Engineer: Our target is a bacterial glyoxalase-like domain protein, possibly just one domain of it, and the binder is a 68-residue minibinder.

The target sequence is: MQVHYLEFVTPDVDIVCATLSELHGVTFGTGDPALGNARTATLAGGGKIGVRAPMHESESPIVRPYVLVDDIDAAVTSAEAAGGQVALAPMELPGHGKCAIFFQGGIQHGLWQV

The starting binder is: NKKEKEKELKRKKKKARKVIRSVVSFAKENGVSKQLASDLFLAAVAMIFGGAEGAEEMIEEFEKELNQ

Here is the predicted structure of the unmutated complex.
Amino acid sequence: MQVHYLEFVTPDVDIVCATLSELHGVTFGTGDPALGNARTATLAGGGKIGVRAPMHESESPIVRPYVLVDDIDAAVTSAEAAGGQVALAPMELPGHGKCAIFFQGGIQHGLWQV
Amino acid sequence: NKKEKEKELKRKKKKARKVIRSVVSFAKENGVSKQLASDLFLAAVAMIFGGAEGAEEMIEEFEKELNQ
Repeated sequence: MQVHYLEFVTPDVDIVCATLSELHGVTFGTGDPALGNARTATLAGGGKIGVRAPMHESESPIVRPYVLVDDIDAAVTSAEAAGGQVALAPMELPGHGKCAIFFQGGIQHGLWQV
Repeated sequence: NKKEKEKELKRKKKKARKVIRSVVSFAKENGVSKQLASDLFLAAVAMIFGGAEGAEEMIEEFEKELNQ
């Protein structure tokens, strides 16, 4: 299992980036337009962490993992069979693959196909 | 390159409107809070628009659909 994208949503982007840099020795870039202007850093396993501002003042701060999958359509079918509920069906991100989100156990489960 | 920007914005809005219907249907069918539905939609907005033009209009449409 590999986390492909670890999404941090917070109004305090630069403070959180500074803390993560200090604690873990990662370096954040400037905002990536493909990821909601998230500042990103590369994870040792090949995925990314991104820290972005809320898209609207009402958006809750959250940490949302997106797990790498080989076939996202098969993965969402399996999640449904296991009792999960698909909240965001596979959505194409040109140049980045596809992402989806299912809900189970009170939490959001991200999936990512490259 | 005004023409290419207009075409791209139309594609983003079309994608966002599909997401609006999907998230609103999910929220109503599963009895999830409006807050959770909003957070799910805004995660999609981040990836569709980034910081680009059109996000505010789609957020307004989502709120209207969610509150119907």

What does the site look like?

Analyst: The target's strands offer a largely nonpolar surface, including A87, L88, M91 and F103, bordered by loops carrying G36, M55 and S60. The binder's helix 1 lies against the strands, while helix 2 reaches both strands and loops. All structures and binding effects here are computed predictions, not measurements.

Engineer: The first candidate is L40→I. What's that likely to do to binding?

Analyst: Likely enhance it, by a large predicted margin. In helix 2, leucine rests against the target's A87, I101 and Q108. Isoleucine keeps A87 and Q108 but leaves I101, while the binder's V32 gains contact with target F103. Branching nearer the backbone may seat the helix better, though the contacts alone don't explain so large a gain. This becomes the current lead.

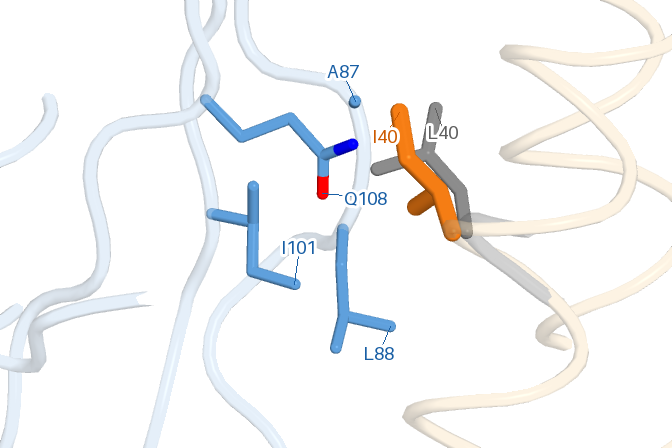
L40→I is shown with target A87, L88, I101 and Q108, with the old side chain gray, the new one orange and target residues blue. Here and below, any dashes link polar atoms that lie close in one sampled model; some don't hold up in repeat predictions, and the text doesn't count them.

Engineer: How would you describe the impact of adding G51→L?

Analyst: Negligible, the predictions suggest. This loop glycine only grazes the target's N37, and leucine makes fuller contact. A nonpolar group against a polar amide may have little to offer. The current lead keeps glycine.

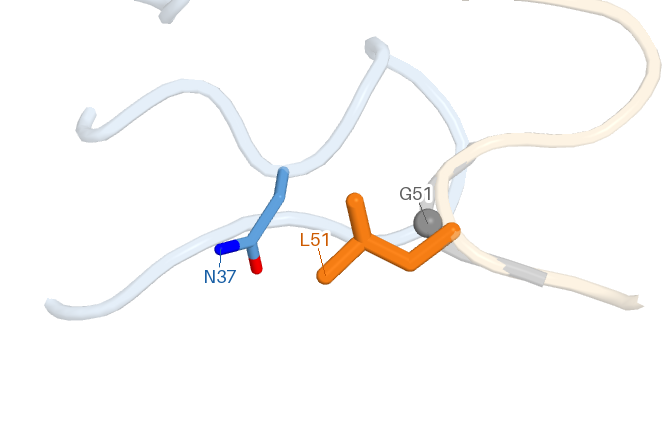
G51→L is shown beside target N37.

Engineer: With A44→M, does the binder become less sticky toward the target?

Analyst: Yes, it's predicted to be less sticky. This helix 2 alanine nestles against the target's L88 and M91. Methionine keeps both and also reaches C99, but the space probably suits something shorter. Alanine stays.

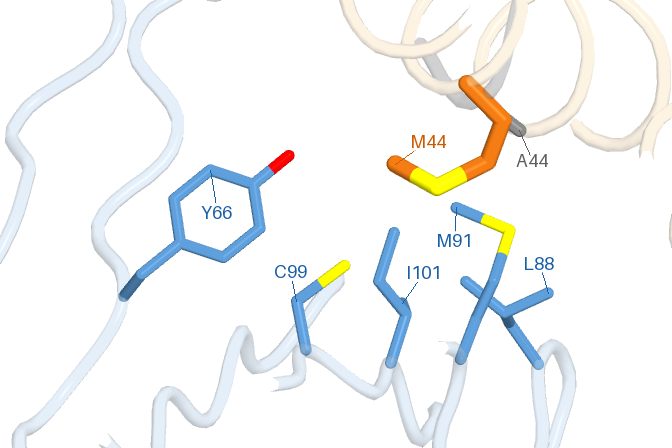
A44→M is shown among target Y66, L88, M91, C99 and I101.

Engineer: What's A46→I likely to do to binding?

Analyst: It's expected to diminish it greatly. A46, in helix 2, touches the target's R52 and M55, and its backbone hydrogen-bonds to that of target G36. Isoleucine adds packing against target L35 and G36 but loses that bond, which the binder's G50 makes instead. Binder V32 and M47 also lose target F103 and Y5, respectively. The bulk may shift the helix, and the edit is dropped.

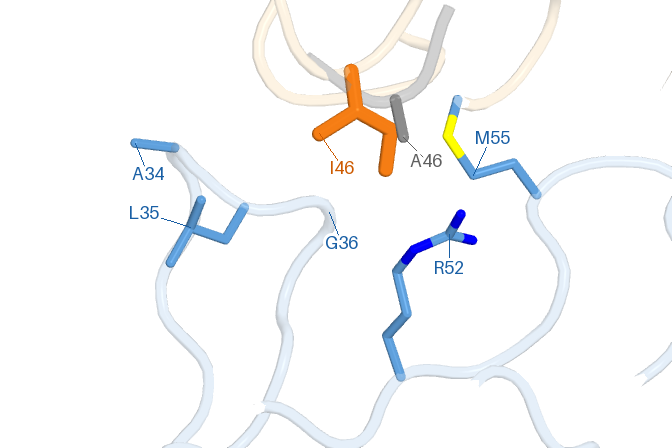
A46→I is shown with target A34, L35, G36, R52 and M55.

Engineer: How would you describe the impact of A46→L?

Analyst: Negative in the predictions, though less severe than isoleucine. Leucine meets the same target residues, and the G36 bond again passes to binder G50. The binder's M47 gains target L88 and C99, but its K15, V19 and I40 lose their respective links to E92, L88 and Q108. Since leucine suits helices well, size looks the likelier problem. The current lead is unchanged.

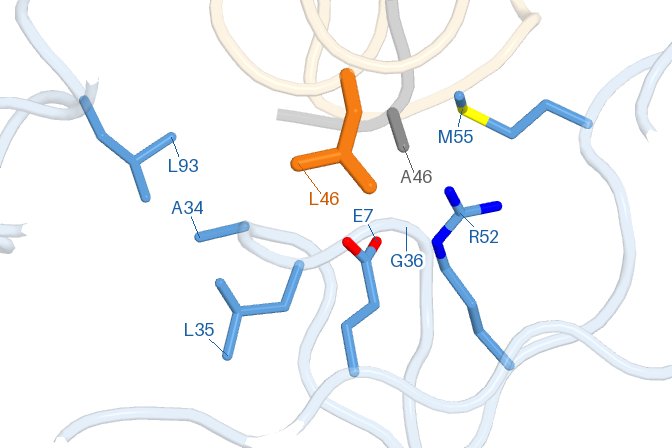
A46→L is shown with target residues including L35, G36, R52 and M55.

Engineer: Does G51→P make the binder less sticky?

Analyst: No, it's modelled as about equally sticky. Proline trades glycine's faint touch on target N37 for contact with target P33. This binder loop seems to tolerate both a bulky residue and a rigid one without profiting from either, so glycine remains.

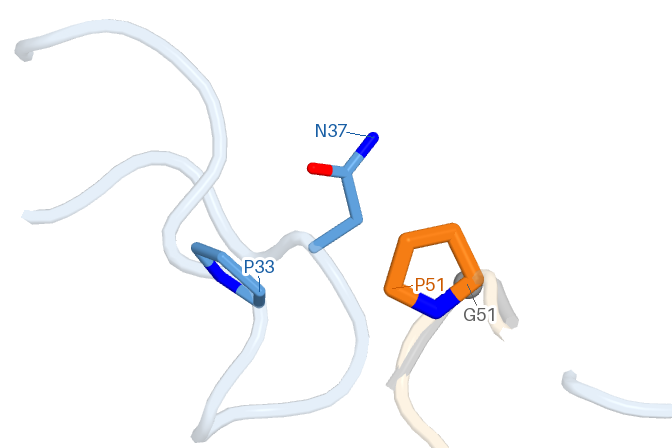
G51→P is shown beside target P33 and N37.

Engineer: What's A44→F likely to do?

Analyst: Sharply diminish predicted binding. Alanine meets only the target's L88 and M91, whereas the ring also reaches C99, A100 and I101. Binder V19 gains target M91, and binder V32 loses F103. As with methionine, touching more residues may reflect crowding in a tight space. The edit isn't kept.

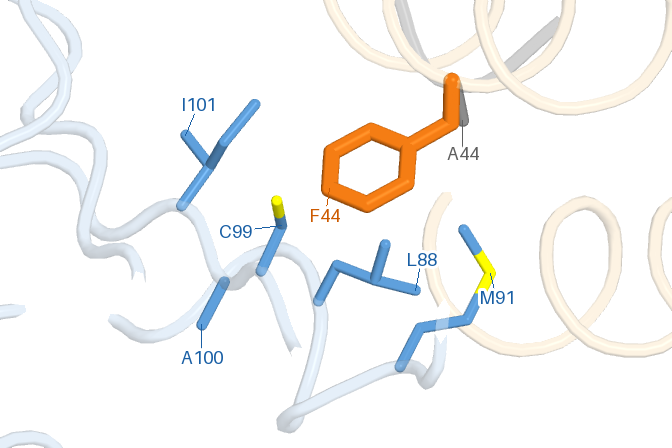
A44→F is shown among target L88, M91, C99, A100 and I101.

Engineer: How would you describe the impact of A46→Q?

Analyst: Strongly negative, as computed. Glutamine hydrogen-bonds to the target's E7 and the backbone of G36, but alanine's backbone-to-backbone bond is gone. The binder's V32, L42 and M47 also lose target F103, M55 and Y5, respectively. New polar bonds apparently can't repay the cost of a larger side chain here. Alanine stays.

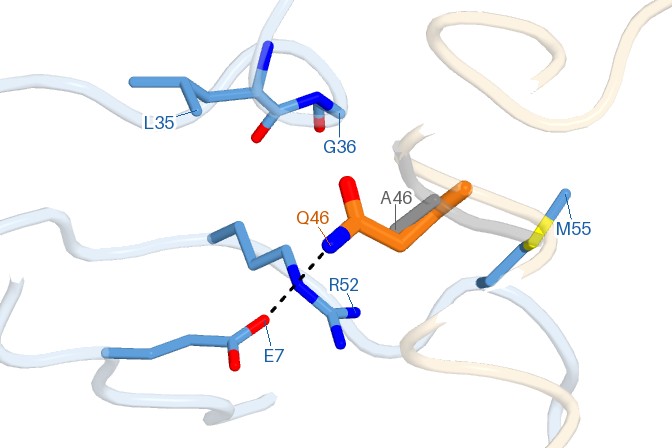
A46→Q is shown with target E7, L35, G36, R52 and M55.

Engineer: With I40→R, does the binder become less sticky?

Analyst: Yes, it's predicted to be far less sticky. Arginine keeps target A87, leaves Q108, touches F103 and hydrogen-bonds to Q85. Binder M47 and I48 gain target L88, but in helix 1, K15, V19 and F26 lose their respective links to E92, L88 and A87. A long, charged side chain probably sits poorly on this mostly nonpolar patch. The current lead keeps isoleucine.

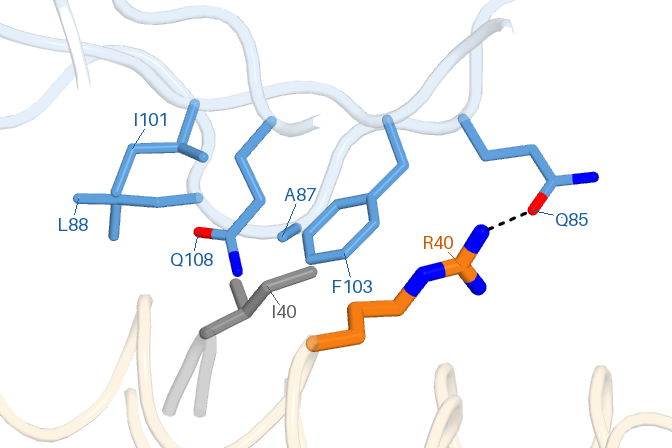
I40→R is shown with target Q85, A87, L88, I101, F103 and Q108.

Engineer: What's D39→H likely to do to binding?

Analyst: The prediction is a steep drop. From helix 2, aspartate hydrogen-bonds to both the backbone and side chain of the target's S60. Histidine lies against E59 and S60 but keeps only the backbone bond, and binder Q35 loses its bond to the backbone of target S58. The compact carboxylate seems better shaped for this loop's hydrogen-bond donors, and it stays.

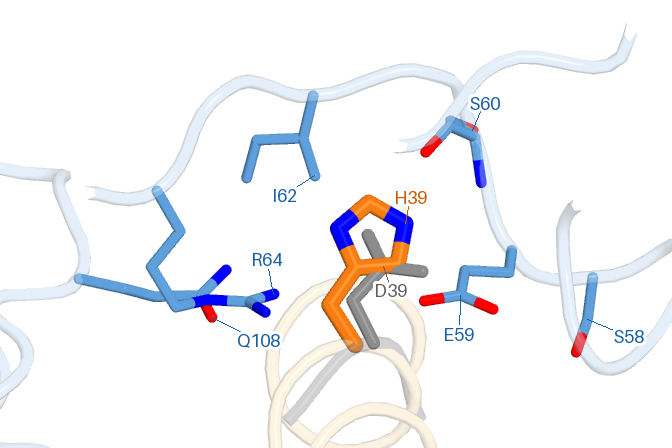
D39→H is shown with target residues including S58, E59, S60 and R64.

Engineer: How would you describe the impact of V19→A?

Analyst: Positive, according to the predictions. This helix 1 valine leans on the target's L88, which alanine hardly reaches. In exchange, binder S22 hydrogen-bonds to the backbone of target A89, and binder V23 gains contact with L88 and a backbone-to-backbone bond with A87. Binder V32 loses target F103. The smaller residue plausibly lets the helix settle closer to the strand. The current lead is now L40→I/V19→A.

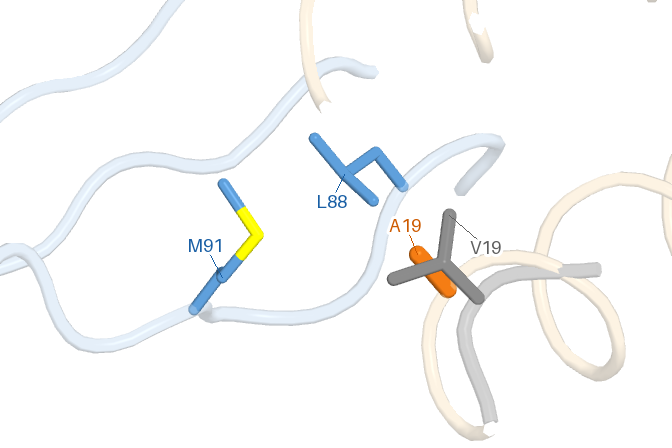
V19→A is shown beside target L88 and M91.

Engineer: Does N30→E leave that binder less sticky?

Analyst: No, its expected stickiness is about the same. In helix 1 of the current lead, asparagine rests against the target's Q85, and glutamate does likewise. The added charge appears to matter little beside this neutral partner. Asparagine is retained.

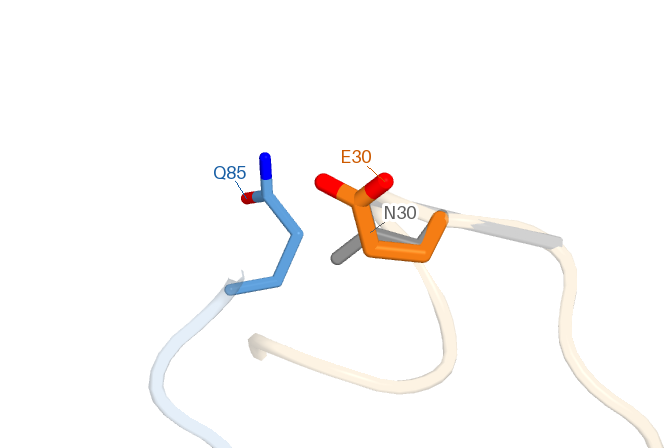
N30→E is shown beside target Q85.

Engineer: What's V23→Y likely to do?

Analyst: Greatly weaken modelled binding. Tyrosine touches the target's A87 but gives up valine's backbone bond to it and the contact with L88. Binder S22 loses its bond to target A89, binder A44 loses M91, and binder M47 trades Y5 for C99. The large ring may wedge helix 1 away from the strand. Valine stays.

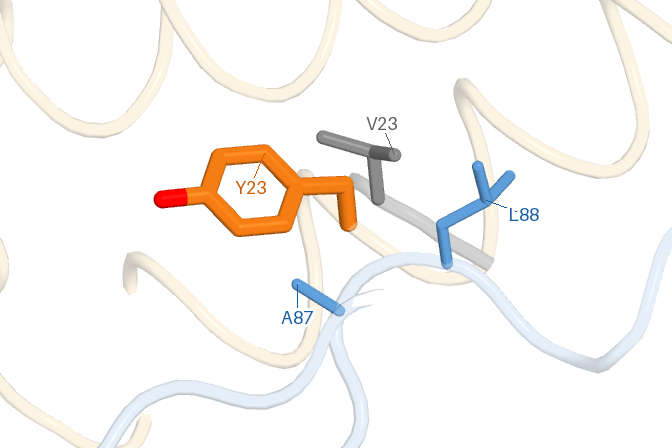
V23→Y is shown with target A87 and L88.

Engineer: How would you describe the impact of A44→V?

Analyst: Negative, by prediction. Valine touches the target's L88 and M91 just as alanine does, but binder V23 loses its contact with L88. Together with methionine and phenylalanine, this suggests that even modest extra bulk is unwelcome here. The current lead keeps alanine.

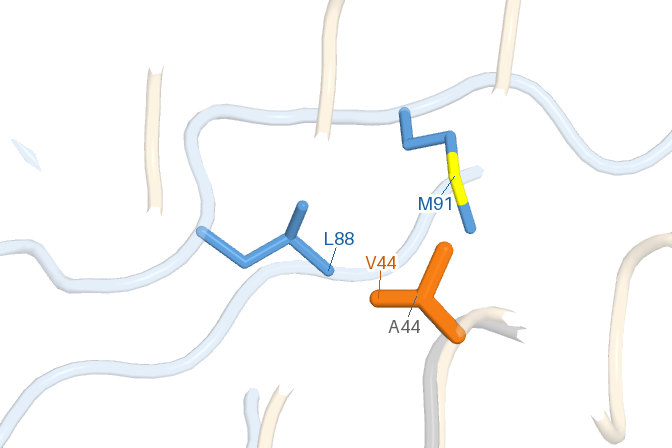
A44→V is shown beside target L88 and M91.

Engineer: With S22→W, does the binder become less sticky?

Analyst: Yes, it's computed to be less sticky. This helix 1 serine hydrogen-bonds to the target's backbone at A87 and A89. Tryptophan replaces those bonds with packing against V86 and A89. Binder V23 also loses its A87 bond and L88 contact, and binder F26 loses V86. A small hydroxyl probably fits the exposed backbone better than a broad ring, so serine remains.

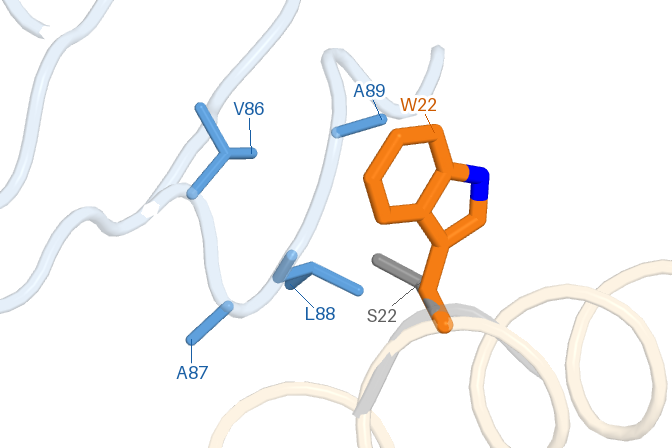
S22→W is shown with target V86, A87, L88 and A89.

Engineer: What's F26→V likely to do to binding?

Analyst: It's expected to diminish it greatly. From helix 1, phenylalanine spreads over the target's Q85, V86, A87 and F103, while valine reaches only A87. Binder I40 gains target I101, but binder V23 loses L88. This patch seems to need the coverage the ring provides. The edit is dropped.

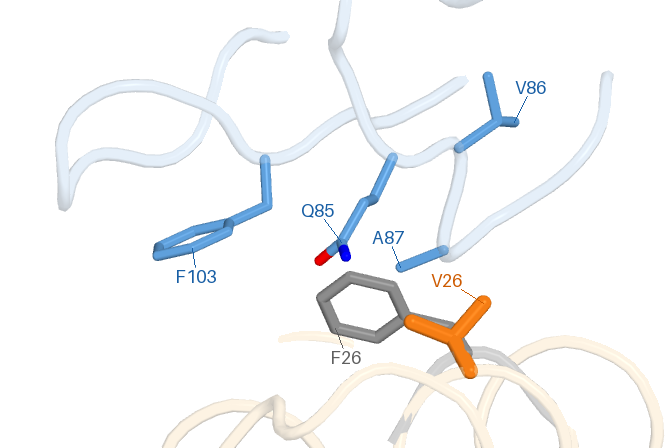
F26→V is shown with target Q85, V86, A87 and F103.

Engineer: How would you describe the impact of K15→M?

Analyst: Negligible, as modelled. The helix 1 lysine lies along the target's M91 and hydrogen-bonds to the backbone of E92. Methionine only brushes the stretch from M91 to P94. Losing the bond costs little, which suggests it isn't a main support. The current lead keeps lysine.

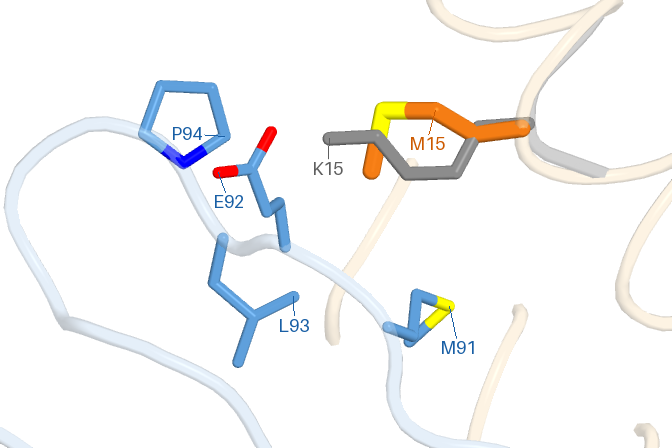
K15→M is shown with target M91, E92, L93 and P94.

Engineer: Does S33→P make the binder less sticky?

Analyst: No, it's predicted to be about equally sticky. Neither serine nor proline makes lasting contact with the target from this binder loop, which apparently accepts the stiffer backbone. Serine stays.

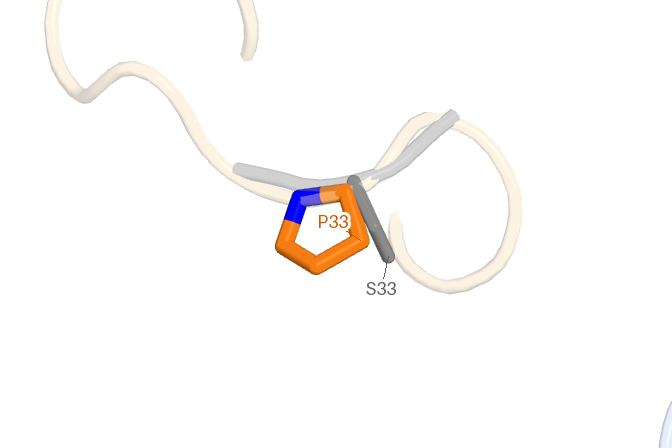
S33→P is shown with no target residue close enough to be drawn.

Engineer: Which candidate comes out best overall?

Analyst: L40→I/V19→A. It's predicted to bind far better than the starting binder, and its interface is modelled with confidence.

Its sequence is: NKKEKEKELKRKKKKARKAIRSVVSFAKENGVSKQLASDIFLAAVAMIFGGAEGAEEMIEEFEKELNQ

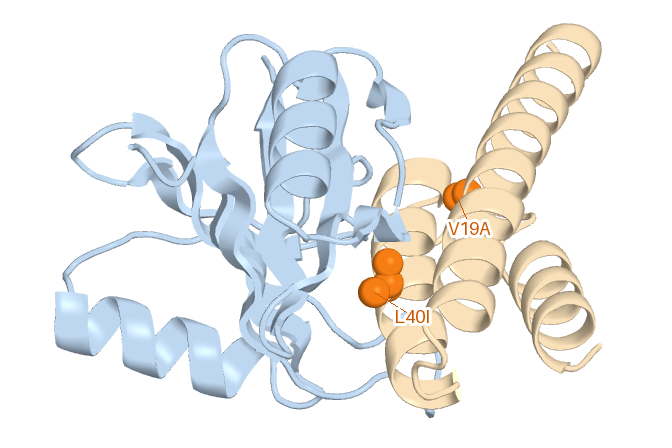
The whole final complex is shown with the target pale blue, the binder pale orange and the side chains from L40→I/V19→A as orange spheres.

Engineer: So what does this target want from a binder?

Analyst: The predictions favor two helices lying close against it, with small side chains where the approach seems tightest. On binder helix 1, that means alanine at 19, serine at 22 and valine at 23, a combination that allows hydrogen bonds to the target's backbone at A87 and A89. Position 26 is where bulk is favored, with phenylalanine covering target Q85 to A87 and F103.

On binder helix 2, they favor aspartate at 39 to bond with target S60, nonpolar isoleucine at 40 against A87 and Q108, and alanine at both 44 and 46, facing target L88 and M91 and the G36 loop. Binder L36, L42 and M47 add nonpolar packing, though no candidate tests them directly. The edits at binder positions 15, 30, 33 and 51 make little predicted difference.

The predictions argue against enlarging binder positions 44 or 46, putting big rings at 22 or 23, shrinking 26, or placing histidine at 39 or arginine at 40. Several of those edits add local contacts while costing others elsewhere, so judge each side chain by how the whole interface responds.